The starting design is a 63-residue minibinder that rests two helices against its target and extends an acidic tail across the neighboring surface. The target is an inosine/xanthosine triphosphatase from Sordariomyceta.

Target sequence: MAGRTVIVASKNPLKALATEDGFNKMFPDGRFTFEAVSTESGVAVQPLSDEETLRGAVNRARNARALAPAAEYWVGLEGGVQHAVDGGEEVLAFAWIAVLHRDGSLGRARTATFFLPRETTRLLRDGLELGDADNVLHGRTNSKHETGTVGILTGDVVTRRSYYAEAVVLALIPFKNKQLTFGTEQRPREVPA

Starting binder sequence: GDDDDEATRRRILERLIKLARVFAKLFKRAKSPEDRKRLASIFTFLIKRKLNGDDDDDDGSDN

The two are predicted to dock like this:
């Protein structure tokens, strides 16, 4: 019996596990099968704004559907940063999750934000990606796949996996509430009267 | 195909060049020979990781 297939638009094992966690929490009887594909975001490798990060997540979900069209869900996950205030030095970190359903509808959520230390923001300003900046600053390896900035800074009180999984759950809200209307003009599915 | 392979190699090269430019700045600012050795080790690790393509489909925000 083929299960309900969810395509994760990243080969990063931690993003795939977080997606599994979120889907299984939100739909415990869903009987999902998870597969990963490599995708391009269509945005900078280190997104520098909230809008760019969201666009990257949505693009990855759509590109995953183009690569593996025979699935029920496609999930894009994109980390990014943004200056907290225009002209300010402080930088917020977060990730966007985009969940595309086979019917064309889209769920979206962002993780909670947190401030980056000034040492990190200086390295980002120099042109480093956040994961690389963590390697320089904290001497850690494989942070992109294991700990993440949130795990480093919290001592794993918040793990990268749990951090992403919560946002996956929130991105799934429209799919658990089919009688409610989410989104605006770009809803591909209309509910007739 | 050949176009996908070429695009992938160009993307890896662009990331490597950017990484090298940033590390040139970091080496210039290093305070001690120990700091230079540490930075060189990290640079080598990051170059190898990007050459292997292990994170080429991932974003750089590892939050």
């Amino acid at each position: 019996m083929a299960g309900r297939t969810v395509i994760v638009a990243s080969k990063n094992p931690l993003k795939a596990l977080a997606t599994e966690d979120g889907f299984n929490k939100m739909f415990p009887d869903g009987r999902f099968t998870f597969e990963a594909v490599s995708t391009e975001s269509g945005v900078a490798v280190q997104p520098l704004s909230d809008e760019e990060t969201l666009r990257g997540a949505v693009n990855r979900a759509r590109n995953a559907r183009a690569l593996a069209p025979a699935a029920e869900y496609w999930v894009g996950l994109e980390g990014g940063v943004q200056h907290a205030v225009d002209g300010g030095e402080e930088v917020l970190a977060f990730a966007w999750i985009a969940v595309l359903h086979r019917d064309g509808s889209l769920g979206r959520a962002r993780t909670a934000t947190f401030f980056l230390p000034r040492e990190t923001t200086r390295l980002l300003r120099d042109g480093l990606e956040l994961g690389d900046a963590d390697n320089v600053l904290h001497g850690r390896t494989n942070s992109k796949h294991e700990t993440g900035t949130v795990g480093i800074l919290t001592g794993d009180v918040v793990t990268r996996r749990s951090y992403y999984a919560e946002a996956v759950v929130l991105a799934l809200i429209p799919f658990k509430n089919k009688q409610l209307t989410f989104g605006t003009e770009q809803r591909p599915r209309e509910v007739p009267a | 195909g050949d176009d996908d392979d070429e695009a992938t190699r160009r993307r890896i090269l662009e990331r490597l060049i950017k990484l090298a430019r940033v590390f040139a700045k970091l080496f210039k600012r290093a305070k001690s020979p120990e700091d230079r050795k540490r930075l060189a080790s990290i640079f080598t690790f990051l170059i190898k990781r990007k050459l292997n393509g292990d994170d080429d489909d991932d974003d750089g925000s590892d939050n």

The binder's first helix lies along target residues Leu123 and Asp126 to Glu129, while its second meets target Asp132, Asn135 and Val136. The tail passes target Lys15 and Gly79 and ends near target Phe94 and Phe114. All structures and outcomes described here are computed rather than measured. Each trial changes the binder and is compared with the running best, initially the starting design.

Q: What happens in trial 1, with K18T, R49K and S61T?

A: Predicted affinity is about the same, and the starting design remains the running best. Binder Thr18 touches target Gly127 as the lysine did, but binder Lys49 does not keep the arginine's salt bridge to target Asp132. In the tail, Thr61 gives up hydrogen bonds to target Gln46 and Gly80 while gaining contact with target Leu130. The gains and losses may cancel, or each may be small.

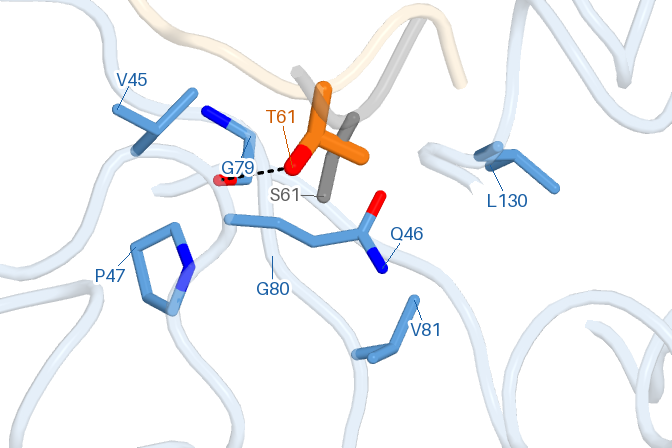
S61T near target Gln46, Gly79 and Leu130, with the old side chain gray, the new one orange and target residues blue. The close-ups each come from a single predicted structure, whose polar contacts are dashed; the text goes by what most predictions agree on, which may be fewer bonds.

Q: How does trial 2 fare with R15L, R49H and D59Q?

A: Predicted affinity decreases sharply, so the changes are dropped. Three salt bridges disappear: binder Arg15 to target Glu129, binder Arg49 to target Asp132, and binder Asp59 to target Lys15. The tail also loses backbone hydrogen bonds. Lost charge pairing is a plausible cause, though no single change can be blamed.

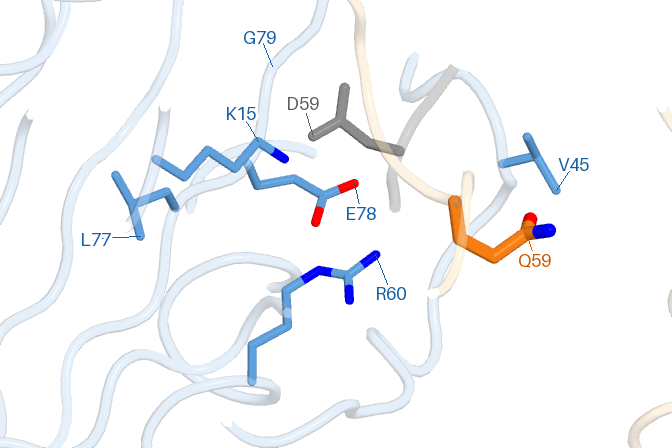
D59Q with target Lys15, Val45, Glu78 and Gly79.

Q: What do R15N, R29N and D55H do in trial 3?

A: The set is disfavored by the calculation and is not kept. On the first helix, the short, neutral asparagines lose the arginines' salt bridges to target Glu129 and Asp126. In the tail, His55 removes a like-charge approach to target Glu129, but also a salt bridge to target Lys144. Again, the missing ion pairs may explain the result.

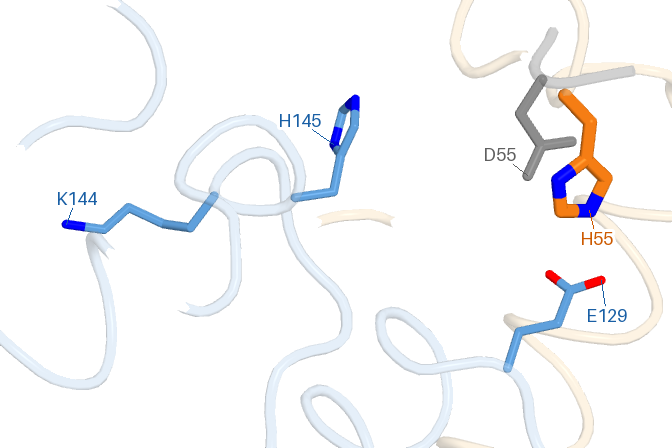
D55H with target Glu129, Lys144 and His145.

Q: Trial 4 enlarges a ring on the second helix with F45W. What follows?

A: The change is predicted to be harmless but brings no clear gain, so binder Phe45 stays. The phenylalanine rests against target Thr141, whereas tryptophan lies against target Asn135 and Arg140. This spot appears to accommodate either aromatic ring.

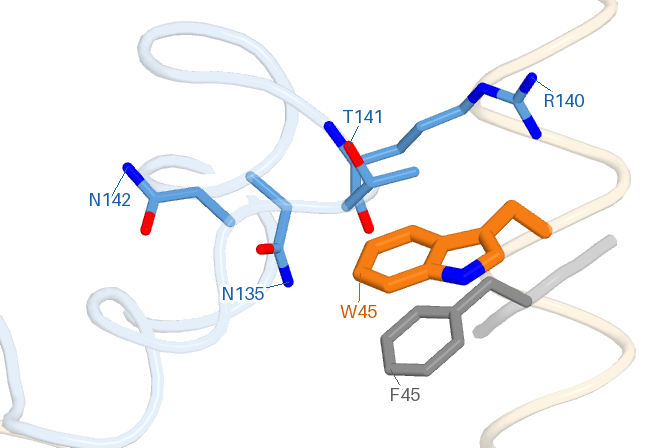
F45W with target Asn135, Arg140 and Thr141.

Q: What is the effect of V22M in trial 5?

A: It is predicted to be very harmful and is discarded. Val22, on the binder's first helix, fits against target Asp126, Gly127 and Leu128. With methionine, the binder cannot be placed reliably, so there are no new contacts to interpret. One possibility is that the longer side chain does not fit where the helix runs close to the target.

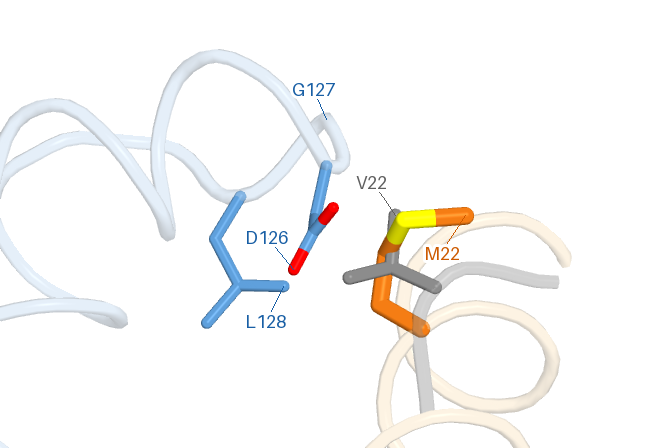
V22M with target Asp126, Gly127 and Leu128.

Q: How does the design respond to I42N in trial 6?

A: Predicted affinity decreases greatly, and Ile42 is retained on the second helix. Isoleucine covers target Asn135 and Val136, while asparagine touches target Gly139 instead. Binder Phe23 and Arg38 also lose their contacts with target Val136. A polar amide seems a poor substitute for a branched hydrocarbon beside that valine.

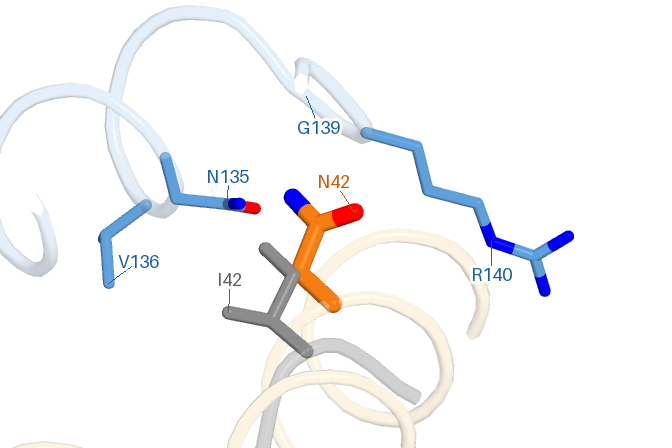
I42N with target Asn135, Val136 and Gly139.

Q: Trial 7 combines D54E, S61T and D62G in the tail. How does it compare?

A: Predicted affinity increases, and this design becomes the running best. Binder position 54 only grazes target His145 with either side chain. Binder Thr61 adds contact with target Leu130 and a backbone hydrogen bond to target Gly131. Binder Gly62 keeps a backbone hydrogen bond to target Thr149 but loses the aspartate's other contacts, including a salt bridge to target Arg160.

The contacts alone do not explain the gain, although glycine's flexibility may help the tail settle. S61T also appeared in the neutral trial 1, and none of the three changes can be credited separately.

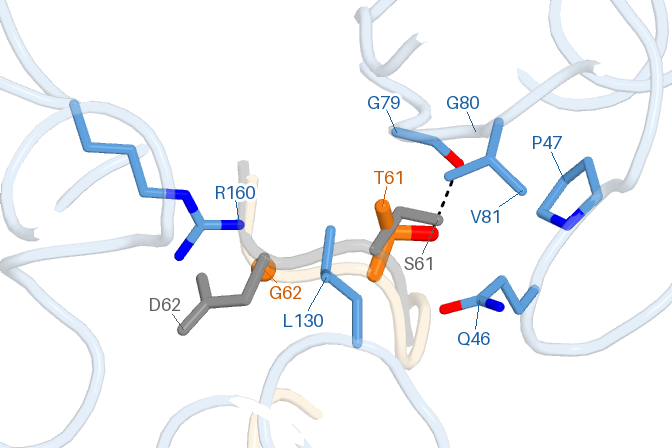
S61T and D62G with target Gly79, Gly80, Leu130 and Arg160.

Q: What comes of R38I, L39V and T61P in trial 8?

A: The calculation strongly disfavors them, and the running best stands. On the second helix, Ile38 cannot make arginine's hydrogen bond to the backbone of target Val136, and Val39 loses a marginal contact with the same residue. Binder Pro61 still touches target Gly79 and Leu130, but has neither a hydroxyl nor a backbone NH, and the hydrogen bonds to target Gly79 and Gly131 vanish. The cost could arise in the helix, the tail or both.

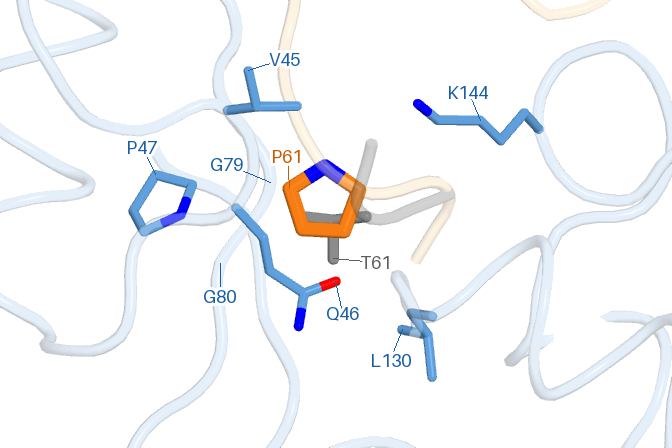
T61P with target Gln46, Pro47, Gly79 and Leu130.

Q: What does F23L do in trial 9?

A: Predicted affinity is essentially unchanged, and Phe23 stays on the first helix. Leucine loses the ring's contact with target Val136, but binder Phe43 now meets target Leu128 and Val136. That other ring may compensate for the smaller side chain.

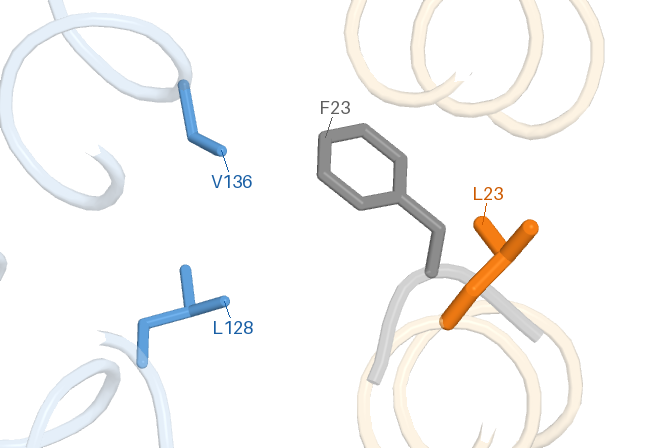
F23L with target Leu128 and Val136.

Q: Trial 10 makes L26A on the same helix. What is the result?

A: There is a large decrease in predicted affinity, so the change is dropped. Binder Leu26 reaches target Leu123 and Val136, whereas alanine makes no lasting contact. Binder Arg49 also loses its bonds to target Asp132 and Asn135. The leucine probably supplies nonpolar bulk that helps seat both helices.

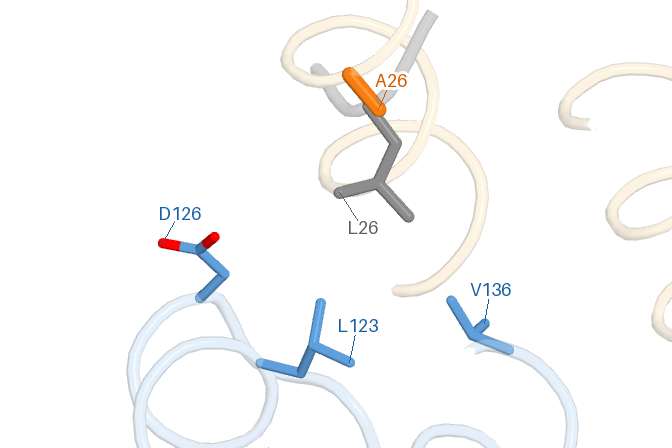
L26A with target Leu123, Asp126 and Val136.

Q: How do E54S, D58E and G60E fare in trial 11?

A: Together they are predicted to be harmful and are not kept. Binder Asp58 has a hydrogen bond to target Ser10, a salt bridge to target Lys15 and contact with target Arg60. The longer glutamate trades these for a hydrogen bond to target Asn12. Binder Glu60 loses glycine's backbone bond to target Val45, and binder Ser54 no longer brushes target His145. Side-chain length may matter here as well as charge, though the changes are not separated.

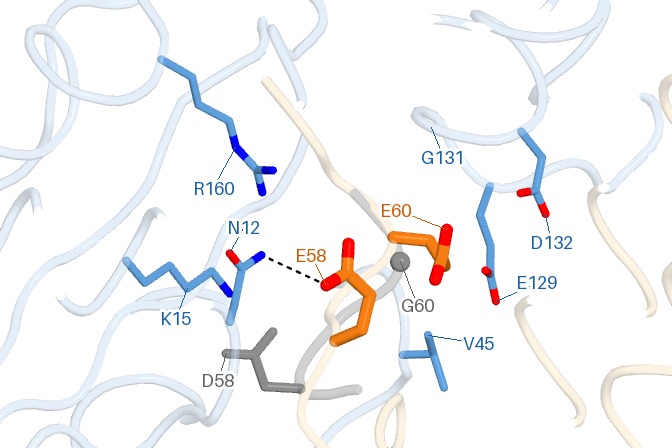
D58E and G60E with target Asn12, Lys15, Val45 and Gly131.

Q: What happens when trial 12 puts N63L at the tip of the tail?

A: The change is favored by the calculation and joins the running best. Binder Asn63 forms hydrogen bonds with target Tyr164 and the backbones of target Phe94 and Val150. Leucine gives these up and nestles among target Gly79, Ala93, Phe94, Ala95, Phe114 and Leu130, keeping the backbone bond to target Thr149. The pocket is largely nonpolar, so burying a hydrocarbon there probably outweighs the lost hydrogen bonds.

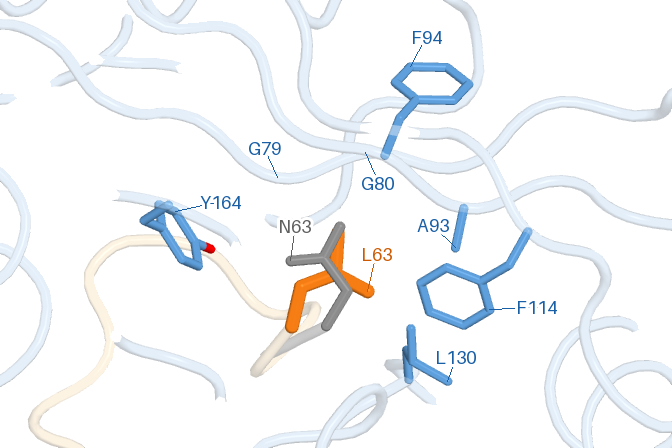
N63L with target Ala93, Phe94, Phe114, Leu130 and Tyr164.

Q: How does L63Q compare in trial 13?

A: Predicted affinity decreases, and binder Leu63 is retained. Glutamine still touches target Phe114 and Leu130, but loses contact with target Gly79 and Ala93 to Ala95. Its backbone bonds to target Arg160 and Tyr164 instead of Thr149. Both amides tried here fare worse than leucine, which suggests a preference for nonpolar filling.

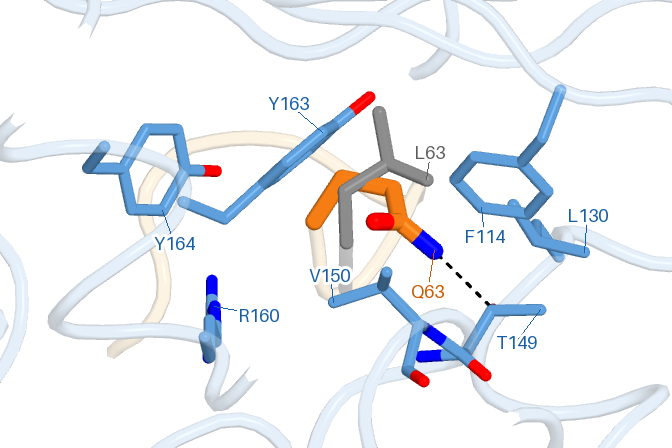
L63Q with target Phe114, Leu130, Arg160 and Tyr164.

Q: What is the effect of K18R, T61N and L63I in trial 14?

A: The combination is disfavored by the calculation and set aside. Binder Arg18 exchanges contact with target Gly127 for a salt bridge to target Glu129. Binder Asn61 gains a hydrogen bond to target Gly79 but no longer rests against target Gln46 and Gly80. Binder Ile63 stays in the pocket, gaining target Gly80 but losing target Ala95 and the backbone bond to Thr149. Side-chain shape in the tail may matter, but isoleucine's own effect is not isolated.

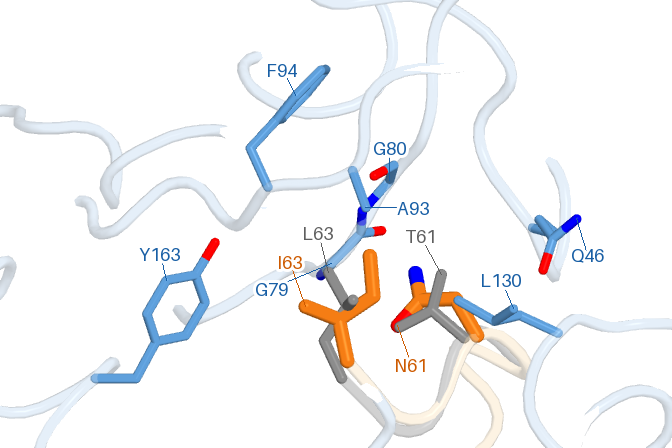
L63I and T61N with target Gln46, Gly79, Phe94 and Leu130.

Q: What does L19A do in trial 15?

A: It is predicted to be harmful, so Leu19 stays on the first helix. The leucine only skims target Leu128 and Asp132, and alanine still skims the former, so direct contacts explain little. Elsewhere, binder Leu46 loses contact with target Asn135, and binder Arg49 loses its salt bridge to target Asp132. The leucine may help hold the second helix in position.

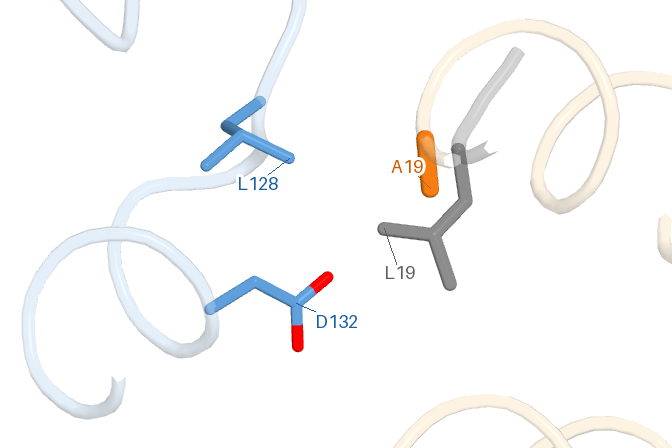
L19A with target Leu128 and Asp132.

Q: Which design is the best overall?

A: It is the design from trial 12, carrying D54E, S61T, D62G and N63L. The calculation strongly favors it over the start, and its interface is predicted with confidence.

Final binder sequence: GDDDDEATRRRILERLIKLARVFAKLFKRAKSPEDRKRLASIFTFLIKRKLNGEDDDDDGTGL

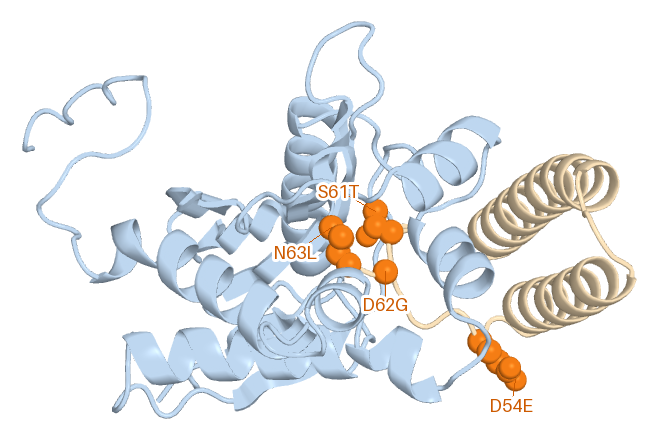
The whole final complex, with the target pale blue, the binder pale orange and side chains that differ from the start as orange spheres.

Q: What does this target want from a binder?

A: On the helices, the predictions favor nonpolar side chains against the target surface around Leu123, Leu128 and Val136: a compact valine at binder position 22, leucine at 26 and isoleucine at 42, with Leu19 as likely support. Binder position 23 tolerates leucine, and 45 tolerates tryptophan. Around this patch, binder Arg15, Arg29, Arg49 and Lys50 pair with the target's acidic Asp126, Glu129 and Asp132, while binder Arg38 bonds to the target backbone. Evidence for the arginines comes from combined changes, and Lys50 is untested.

In the tail, the predictions favor leucine at 63, in the pocket by target Phe94, Phe114 and Leu130. With less certainty about each residue, they also favor binder Asp58 and Asp59 near target Lys15, followed by binder Gly60, Thr61 and Gly62. They disfavor methionine at binder position 22, alanine at 19 or 26, asparagine at 42, either amide at 63, and combinations that strip away several salt bridges at once.